Biochemist: What stands out at this site is a phenylalanine on a loop, a greasy aromatic ring within the binder's reach. The target is an RNA methyltransferase from Actinomycetota, or perhaps one domain of it. The binder is an 88-residue, three-helix minibinder. Here are the two sequences.

Target: MAYDEDLAERIRDVVGSARDTSERKMFGGLAFLFGGHMGVVVLGGGGLMIRMAPEAAAALVDDISVAPMVMQGRELDGWLRVSAAAVADEPTLGEWIDRGAGFARSLPPKKPKSATKPAK

Starting binder: SEEEIIEKLLSELAYLQVRHHMLEDEALMSSPKEEYERITGKAKKLKEELKAFREKFEKYLTEEVREMLKEFIKDLDDLMEYFRRARQ

Folding the sequences together gives this model.
């Protein structure tokens, strides 16, 4: 249920206070949403899930630090798992965030949800 | 062991949560008139998986998780009803 808090804070530093971003706690991690769509998830077991077009994802797999995301024994199409070691330096982390955010922002925008704000 | 069961529970729940989000995104990009059968079929299947998950782990579910499962199932019912209304 916990997630890598240090990694989450590093991501917050990169994404800043952009109006279209939000966070959502989930089981197994902390999701960052862009335009209302998940693009980056900080995992409880370490590392990241990064959302992207399936064909673009295939080009980035190296089977060492970057692999197709597998959940419940099945590949989760359109997601890569990126190890914490692979994003140890800030420029590389920024590149991965840009990929996930870029994909999420390419989808039709959803109205931002403020899960903690009261409804009127 | 109990620890292994809870780890498996949380792993399956994380998977179902991501699939729920991705189905909502897919539905957003789909025309109800053209995609009714495909999207509602996926929603029905995911709803049945959520119910099966709830039954499988019944003894270990917290109230928080039970409420979240109710919300996920309601969201899928609402999605199917929206597609049903809008395909006409």
């Amino acid at each position: 249920m916990a997630y890598d808090e240090d990694l989450a804070e590093r991501i917050r530093d990169v994404v800043g206070s952009a109006r279209d971003t939000s966070e959502r706690k989930m089981f197994g991690g902390l999701a960052f949403l862009f335009g209302g769509h998940m693009g980056v998830v900080v995992l409880g077991g370490g590392g990241l899930m990064i959302r992207m077009a399936p064909e673009a994802a295939a080009a980035l797999v190296d089977d060492i630090s970057v692999a197709p995301m597998v959940m419940q024994g099945r590949e989760l199409d359109g997601w890569l798992r990126v190890s914490a070691a692979a994003v140890a330096d800030e420029p590389t982390l920024g590149e991965w965030i840009d990929r996930g955010a870029g994909f999420a922002r390419s989808l039709p925008p959803k109205k931002p949800k403020s899960a903690t704000k009261p409804a009127k | 062991s109990e620890e292994e069961i809870i780890e498996k529970l949380l792993s399956e729940l994380a998977y179902l949560q991501v699939r729920h989000h991705m189905l909502e995104d897919e539905a957003l990009m789909s025309s109800p008139k053209e995609e009714y059968e495909r999207i509602t079929g996926k929603a029905k299947k995911l709803k049945e998986e959520l119910k099966a998950f709830r039954e499988k782990f019944e003894k270990y579910l917290t109230e928080e998780v039970r409420e979240m499962l109710k919300e996920f199932i309601k969201d899928l019912d609402d999605l199917m009803e929206y597609f049903r209304r809008a395909r006409q």

Structural biologist: That ring is the target's Phe27. In the starting model, Leu10, Leu13, Ala14, Val65 and Met68 of the binder gather around it. Further along helix 1, the binder's Tyr15, Val18 and Met22 cover the target's Met71, Leu76 and Trp79, and Asp25 reaches His37, Arg51 and Lys110. Both the structures and the effects we discuss are computed: they come from a structure prediction model's view of the interface, and no experiment has confirmed them.

Biochemist: The starting design is the current lead, then. Assuming the E12K + L28S candidate were built, would it beat the lead at binding the target?

Structural biologist: Probably not; the two are predicted to be about even. Both mutations are on helix 1. Glu12 lies against the target's Gln72, and Lys12 does the same. Leu28 touches Pro108, while Ser28 makes no lasting contact. The contacts don't show why losing that one costs nothing, and the pairing could hide opposing effects. The lead stays as it is.

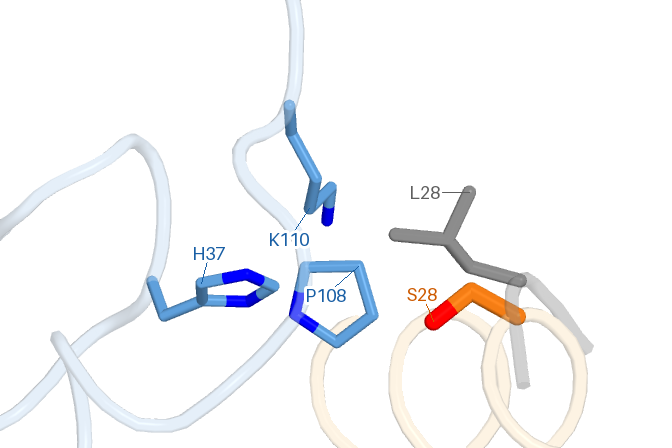
Close-up of L28S, with the old side chain in gray, the new one in orange and the target's His37, Pro108 and Lys110 in blue. These views use one predicted model apiece and draw its polar contacts as dashes; the text follows the consensus of the predictions, so the two can differ.

Biochemist: Where does D25Q + L28S land relative to the current lead?

Structural biologist: Far below it, by prediction. Asp25 on helix 1 hydrogen-bonds to the target's His37 and forms salt bridges with Arg51 and Lys110. Gln25 keeps the His37 bond but loses both salt bridges, likely because it carries no charge. Ser28 gives up Pro108 and only grazes Thr116, and the whole binder settles differently. L28S also appeared in the even pair before this, which points towards position 25 without proving it. The lead is unchanged.

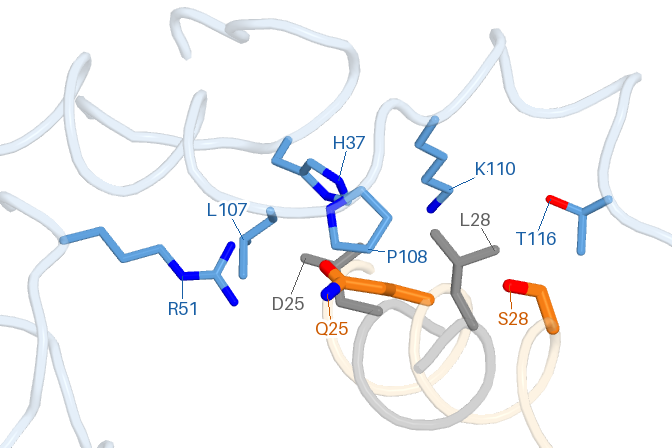
Close-up of D25Q + L28S, with the target's His37, Arg51, Leu107, Pro108, Lys110 and Thr116.

Biochemist: In what direction, if any, would M22R move binding to the target?

Structural biologist: Sharply downward, the model predicts. Met22, on helix 1, rests against the target's Leu76 and Trp79. Arg22 leaves both and hydrogen-bonds to the backbone of Asp77 instead, while the binder's Asp25 loses its packing against His37. A charged side chain is probably a poor replacement for a greasy one beside leucine and tryptophan. The starting design remains the lead.

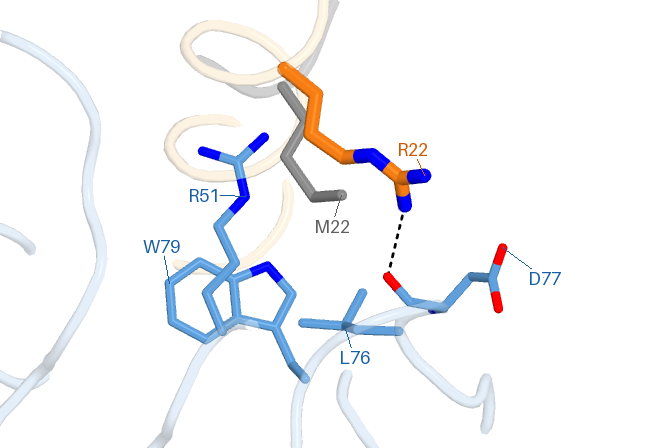
Close-up of M22R, with the target's Arg51, Leu76, Asp77 and Trp79.

Biochemist: Next, two larger aromatics side by side on helix 1. If L13W + A14Y were built, would it beat the current lead?

Structural biologist: Probably not; it is expected to fall far short. Leu13 and Ala14 both touch the target's Phe27. Trp13 still does, but Tyr14 moves to Met26 and Met71. Nearby, the binder's Glu12 loses Gln72, Gln17 loses its hydrogen bond to the Phe27 backbone, and Met68 loses the Phe27 ring. The added bulk may be crowding out these neighbors, though the pair can't say which mutation matters more. The lead holds.

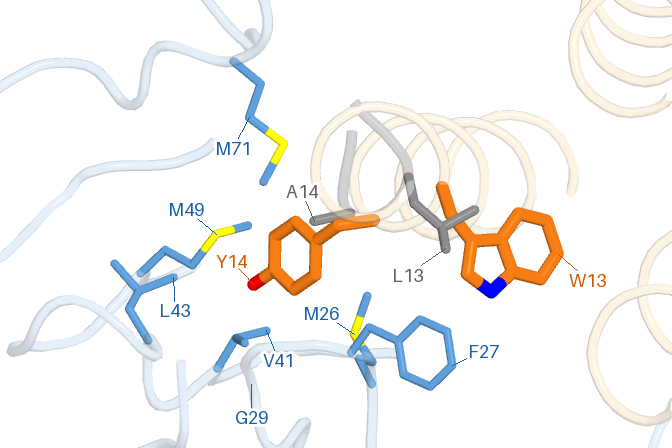
Close-up of L13W + A14Y, with the target's Met26, Phe27, Gly29, Val41, Leu43, Met49 and Met71.

Biochemist: Take position 14 alone, then. Where does A14N land relative to the current lead?

Structural biologist: Below it, in the prediction. Ala14 sits against the target's Phe27, whereas Asn14 lies against Gly28 and Met71. The polar side chain gives up the ring and gains no hydrogen bond in return, which may be why it loses ground. The starting design is still the lead.

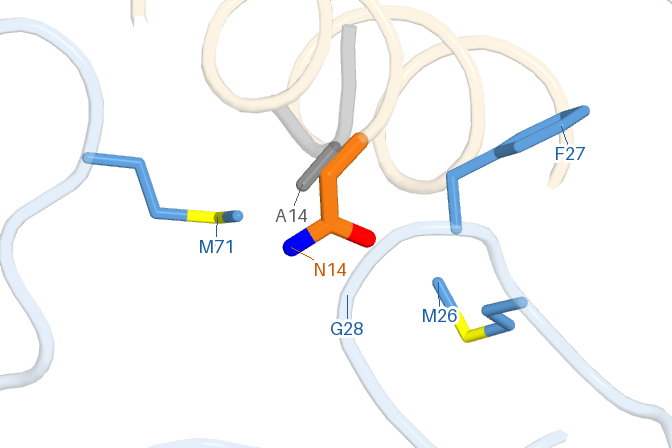
Close-up of A14N in the starting design, with the target's Met26, Phe27, Gly28 and Met71.

Biochemist: Towards the far end of helix 1, which way would M29W move binding?

Structural biologist: Downward, by prediction. Met29 touches the target's Leu107 and Pro108; Trp29 keeps Pro108 but swaps Leu107 for His37. The binder also shifts as a whole: Ser11 loses its hydrogen bond to Gln72 and Ala14 loses Phe27, while Val18 picks up Met49. Tryptophan's size may be what forces the move. The lead doesn't change.

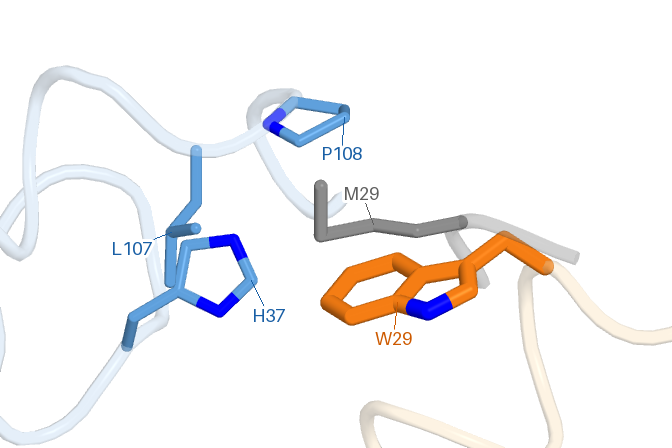
Close-up of M29W, with the target's His37, Leu107 and Pro108.

Biochemist: S11T is a subtle one, since both side chains carry a hydroxyl. Would that candidate beat the current lead?

Structural biologist: Probably not; it is predicted to be worse. Ser11 on helix 1 hydrogen-bonds to the target's Gln72. Thr11 loses that bond and just brushes Met71. Around it, the binder's Ala14 lets go of Phe27 and Tyr15 of Gln72, although Val18 gains Met26 and Trp79. Perhaps the extra methyl group is enough to disturb a close fit. The lead stands.

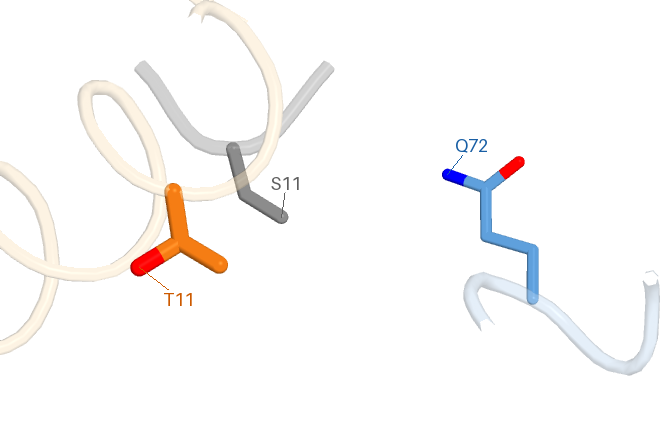
Close-up of S11T, with the target's Gln72.

Biochemist: Where does A14K + H21F land relative to the current lead?

Structural biologist: Far below it, the model predicts. Lys14 trades the target's Phe27 for Gly28 and Met71. His21, also on helix 1, touches His37 and Met38 and hydrogen-bonds to the backbone of Met38. Phe21 keeps Met38 and reaches Arg24, but its side chain can't form that hydrogen bond, a likely part of the cost. How the loss divides between the two mutations is unknown. The lead is unchanged.

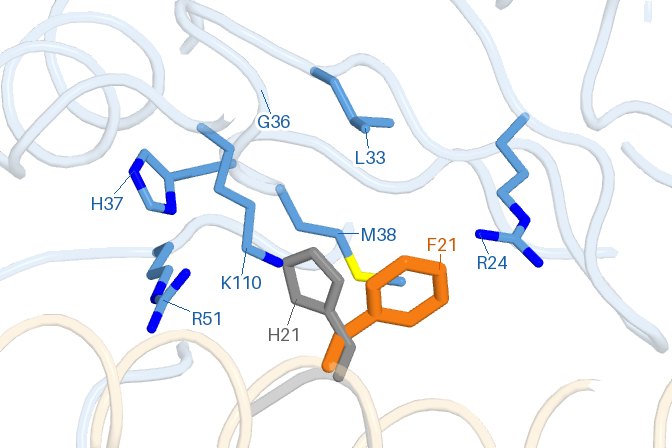
Close-up of H21F, with the target's Arg24, Leu33, Gly36, His37, Met38, Arg51 and Lys110.

Biochemist: In what direction would L13G + F53H move binding? One is on helix 1 and the other on helix 2.

Structural biologist: Upward, by prediction. Leu13 rests on the target's Phe27, and Gly13 hardly meets it. Phe53 has no lasting contact, and His53 only skims Phe27. The gains come from neighbors: the binder's Leu9 now covers Phe27, and Gln17 adds contact with that ring and a hydrogen bond to the backbone of Lys25. Removing the side chain at 13 may make room for them, but the mutations came together, so neither earns the credit alone. This candidate becomes the current lead, and both changes carry forward.

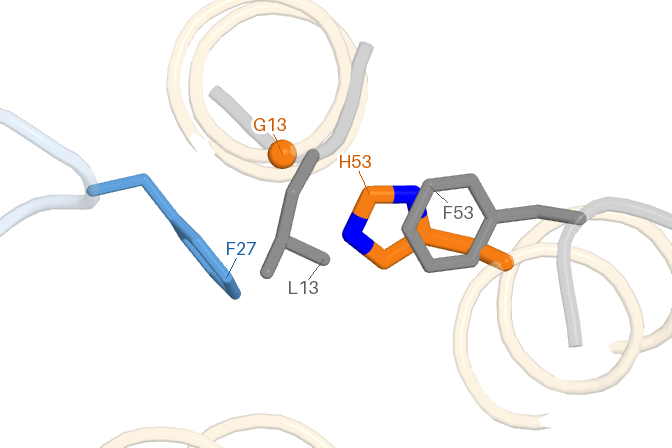
Close-up of L13G + F53H, with the target's Phe27.

Biochemist: From that new lead, would L69F on helix 3 be an improvement if built?

Structural biologist: Probably not; it is predicted to be worse. Leu69 and Phe69 both pack against the target's Phe27. The binder's Asp75 even gains a salt bridge with Arg24. But Leu9 loses Phe27, Val18 loses Trp79, and His21 loses its packing against His37. The larger ring may be displacing those neighbors. The lead keeps Leu69.

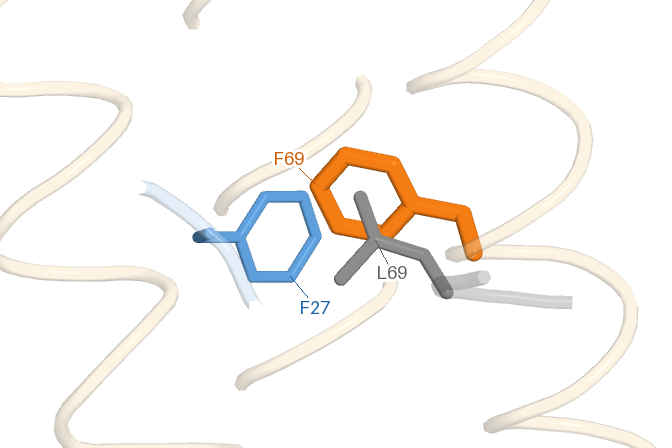
Close-up of L69F, with the target's Phe27.

Biochemist: Where does Q17W + H21L land relative to the current lead?

Structural biologist: Far below it, in the prediction. Gln17 hydrogen-bonds to the backbone of the target's Lys25 and Phe27. Trp17 loses both bonds, though it touches Met26, Phe27, Ala31 and Val41. Leu21 keeps Met38 but drops His37 and the hydrogen bond to the Met38 backbone. Added greasy contact apparently doesn't make up for the lost polar ones, though the pair leaves each share unknown. The lead remains.

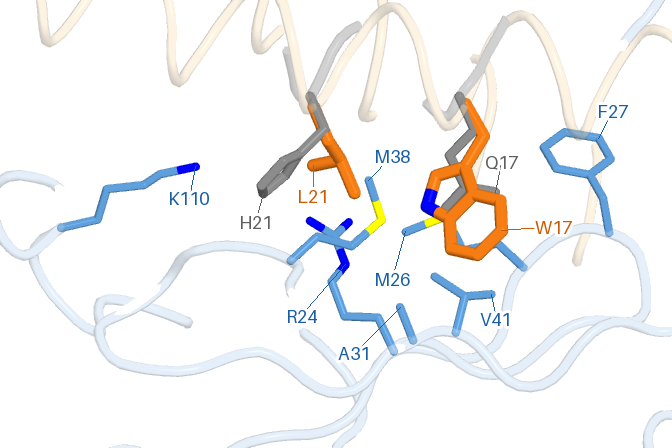
Close-up of Q17W + H21L, with the target's Arg24, Met26, Phe27, Ala31, Met38, Val41 and Lys110.

Biochemist: And L10F + L28E, at opposite ends of helix 1: which way would binding move?

Structural biologist: Steeply downward, the model predicts. Phe10 keeps the target's Phe27 and adds Gly28. Glu28 loses Pro108 and scarcely reaches Lys110, so its charge seems to find no firm partner. Elsewhere in the binder, Leu9 loses Phe27, Ser11 loses its bond to Gln72, and Tyr15 loses Gln72 too. The two mutations can't be separated here. The lead is unchanged.

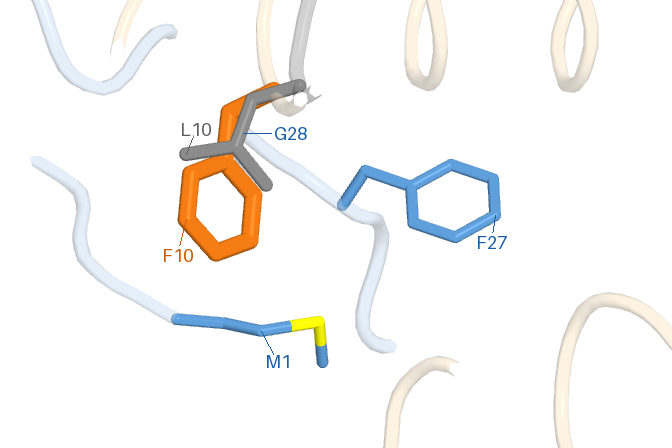
Close-up of L10F, with the target's Met1, Phe27 and Gly28.

Biochemist: E24D keeps the negative charge on helix 1. Would it beat the current lead?

Structural biologist: Probably not; a large loss is predicted. Glu24 forms salt bridges with the target's Lys110 and Lys113, while Asp24 makes no lasting contact at all. Asp is one carbon shorter, so it probably can't reach the lysines. Leu9, Ser11 and Val18 of the binder also lose contacts. The lead keeps Glu24.

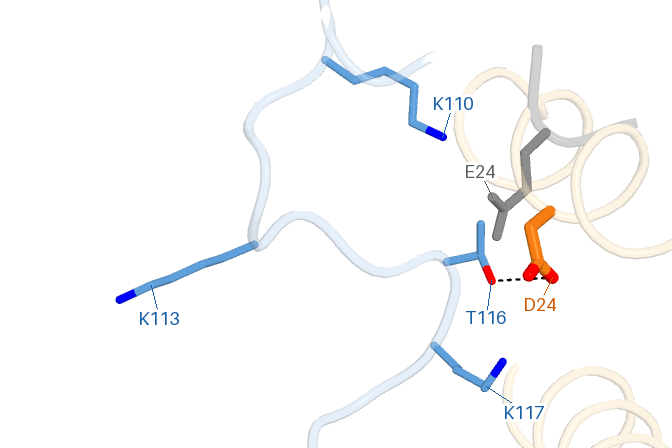
Close-up of E24D, with the target's Lys110, Lys113, Thr116 and Lys117.

Biochemist: Back to A14N, this time with Gly13 and His53 in place. Where does it land relative to the current lead?

Structural biologist: Above it, by prediction. Ala14 touches the target's Phe27. Here Asn14 lies against Met26 and Gly28 and hydrogen-bonds to the backbone of Phe27 and Gly28, at the price of Leu9's contact with the ring. In the original design the same mutation formed no such bonds and was predicted to be worse, so the bonds are a plausible reason for the reversal. A14N carries forward, and this candidate is the current lead.

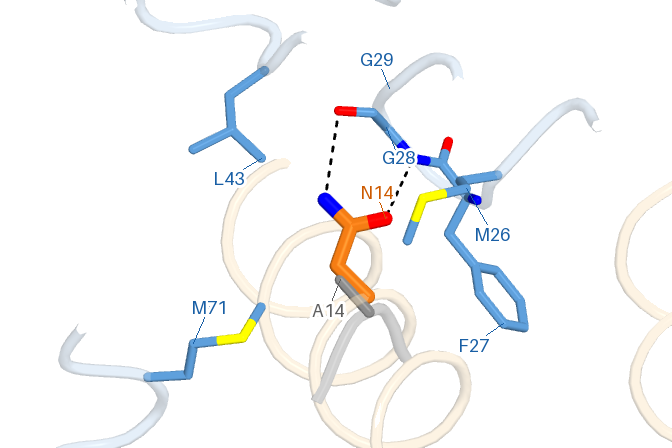
Close-up of A14N alongside Gly13 and His53, with the target's Met26, Phe27, Gly28, Gly29, Leu43 and Met71.

Biochemist: In what direction, if any, would A86M move binding? It's near the end of helix 3.

Structural biologist: No clear direction; it is predicted to stay about even. Neither Ala86 nor Met86 makes lasting contact with the target, which fits the lack of effect. The lead stays put.

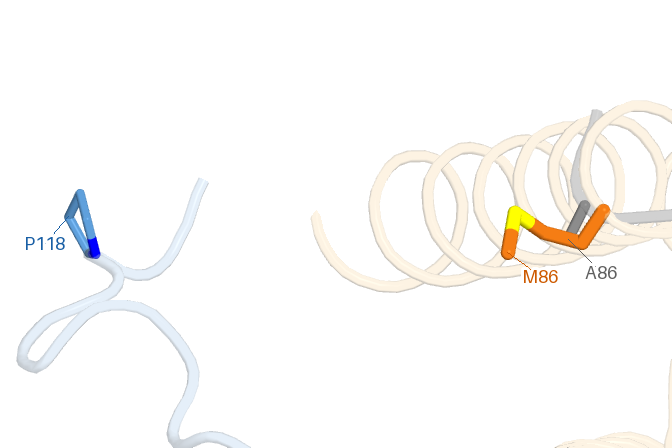
Close-up of A86M, with the target's Pro118.

Biochemist: Then S11L + M68W, on helices 1 and 3. Would that candidate beat the current lead?

Structural biologist: Probably not; it is expected to be far worse. Leu11 gives up the hydrogen bond to the target's Gln72 for contacts with Leu43, Met69, Met71 and Arg81. Trp68 keeps Met26 and Phe27 and adds Lys25. The binder settles in a different position, and Asn14 loses Met26 and its bond to the Gly28 backbone. Leucine can't replace serine's hydrogen bond, but the pair doesn't isolate that cost. The lead holds.

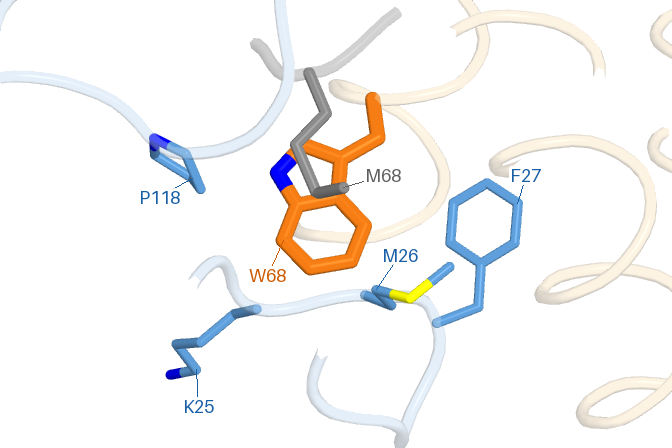
Close-up of M68W, with the target's Lys25, Met26, Phe27 and Pro118.

Biochemist: So which design finishes best?

Structural biologist: The starting design with L13G + F53H + A14N, predicted to be far better than where it began.

Final binder: SEEEIIEKLLSEGNYLQVRHHMLEDEALMSSPKEEYERITGKAKKLKEELKAHREKFEKYLTEEVREMLKEFIKDLDDLMEYFRRARQ

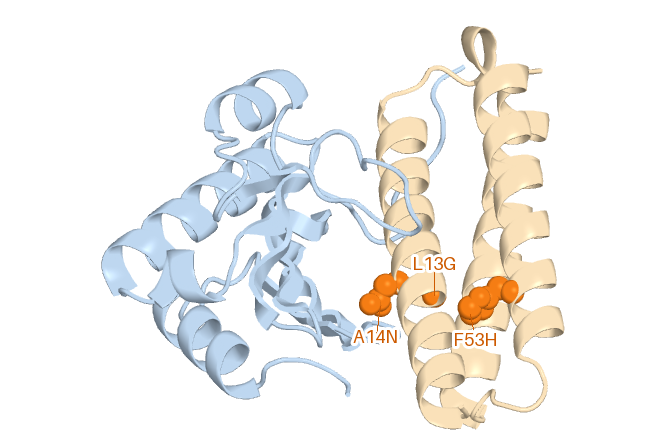
The whole final complex, with the target in pale blue, the binder in pale orange and the side chains that differ from the start as orange spheres.

Biochemist: What does this target want from a binder, then?

Structural biologist: Around the target's Phe27, the predictions favor greasy side chains that fit without crowding: Leu10, Val65, Met68 and Leu69. Phe69 alone is predicted to be worse. Gly13 belongs to a winning pair, and Asn14 helps only in that pair's background, where it bonds to the loop's backbone.

Biochemist: And the polar positions?

Structural biologist: Keep Ser11 for Gln72, since even threonine is predicted to cost binding. Keep Glu24 for the lysines, because aspartate is predicted to fall far short. Gln17, His21 and Asp25 also look worth keeping for their hydrogen bonds or salt bridges, though they were changed only in pairs. Met22 should stay greasy against Trp79, and Met29 is favored over tryptophan beside Leu107 and Pro108. Position 28 is less certain: serine appears in an even pair and a losing one. So the things to avoid are charge against the greasy patch, lost polar partners, and bulk that pushes helix 1 out of place.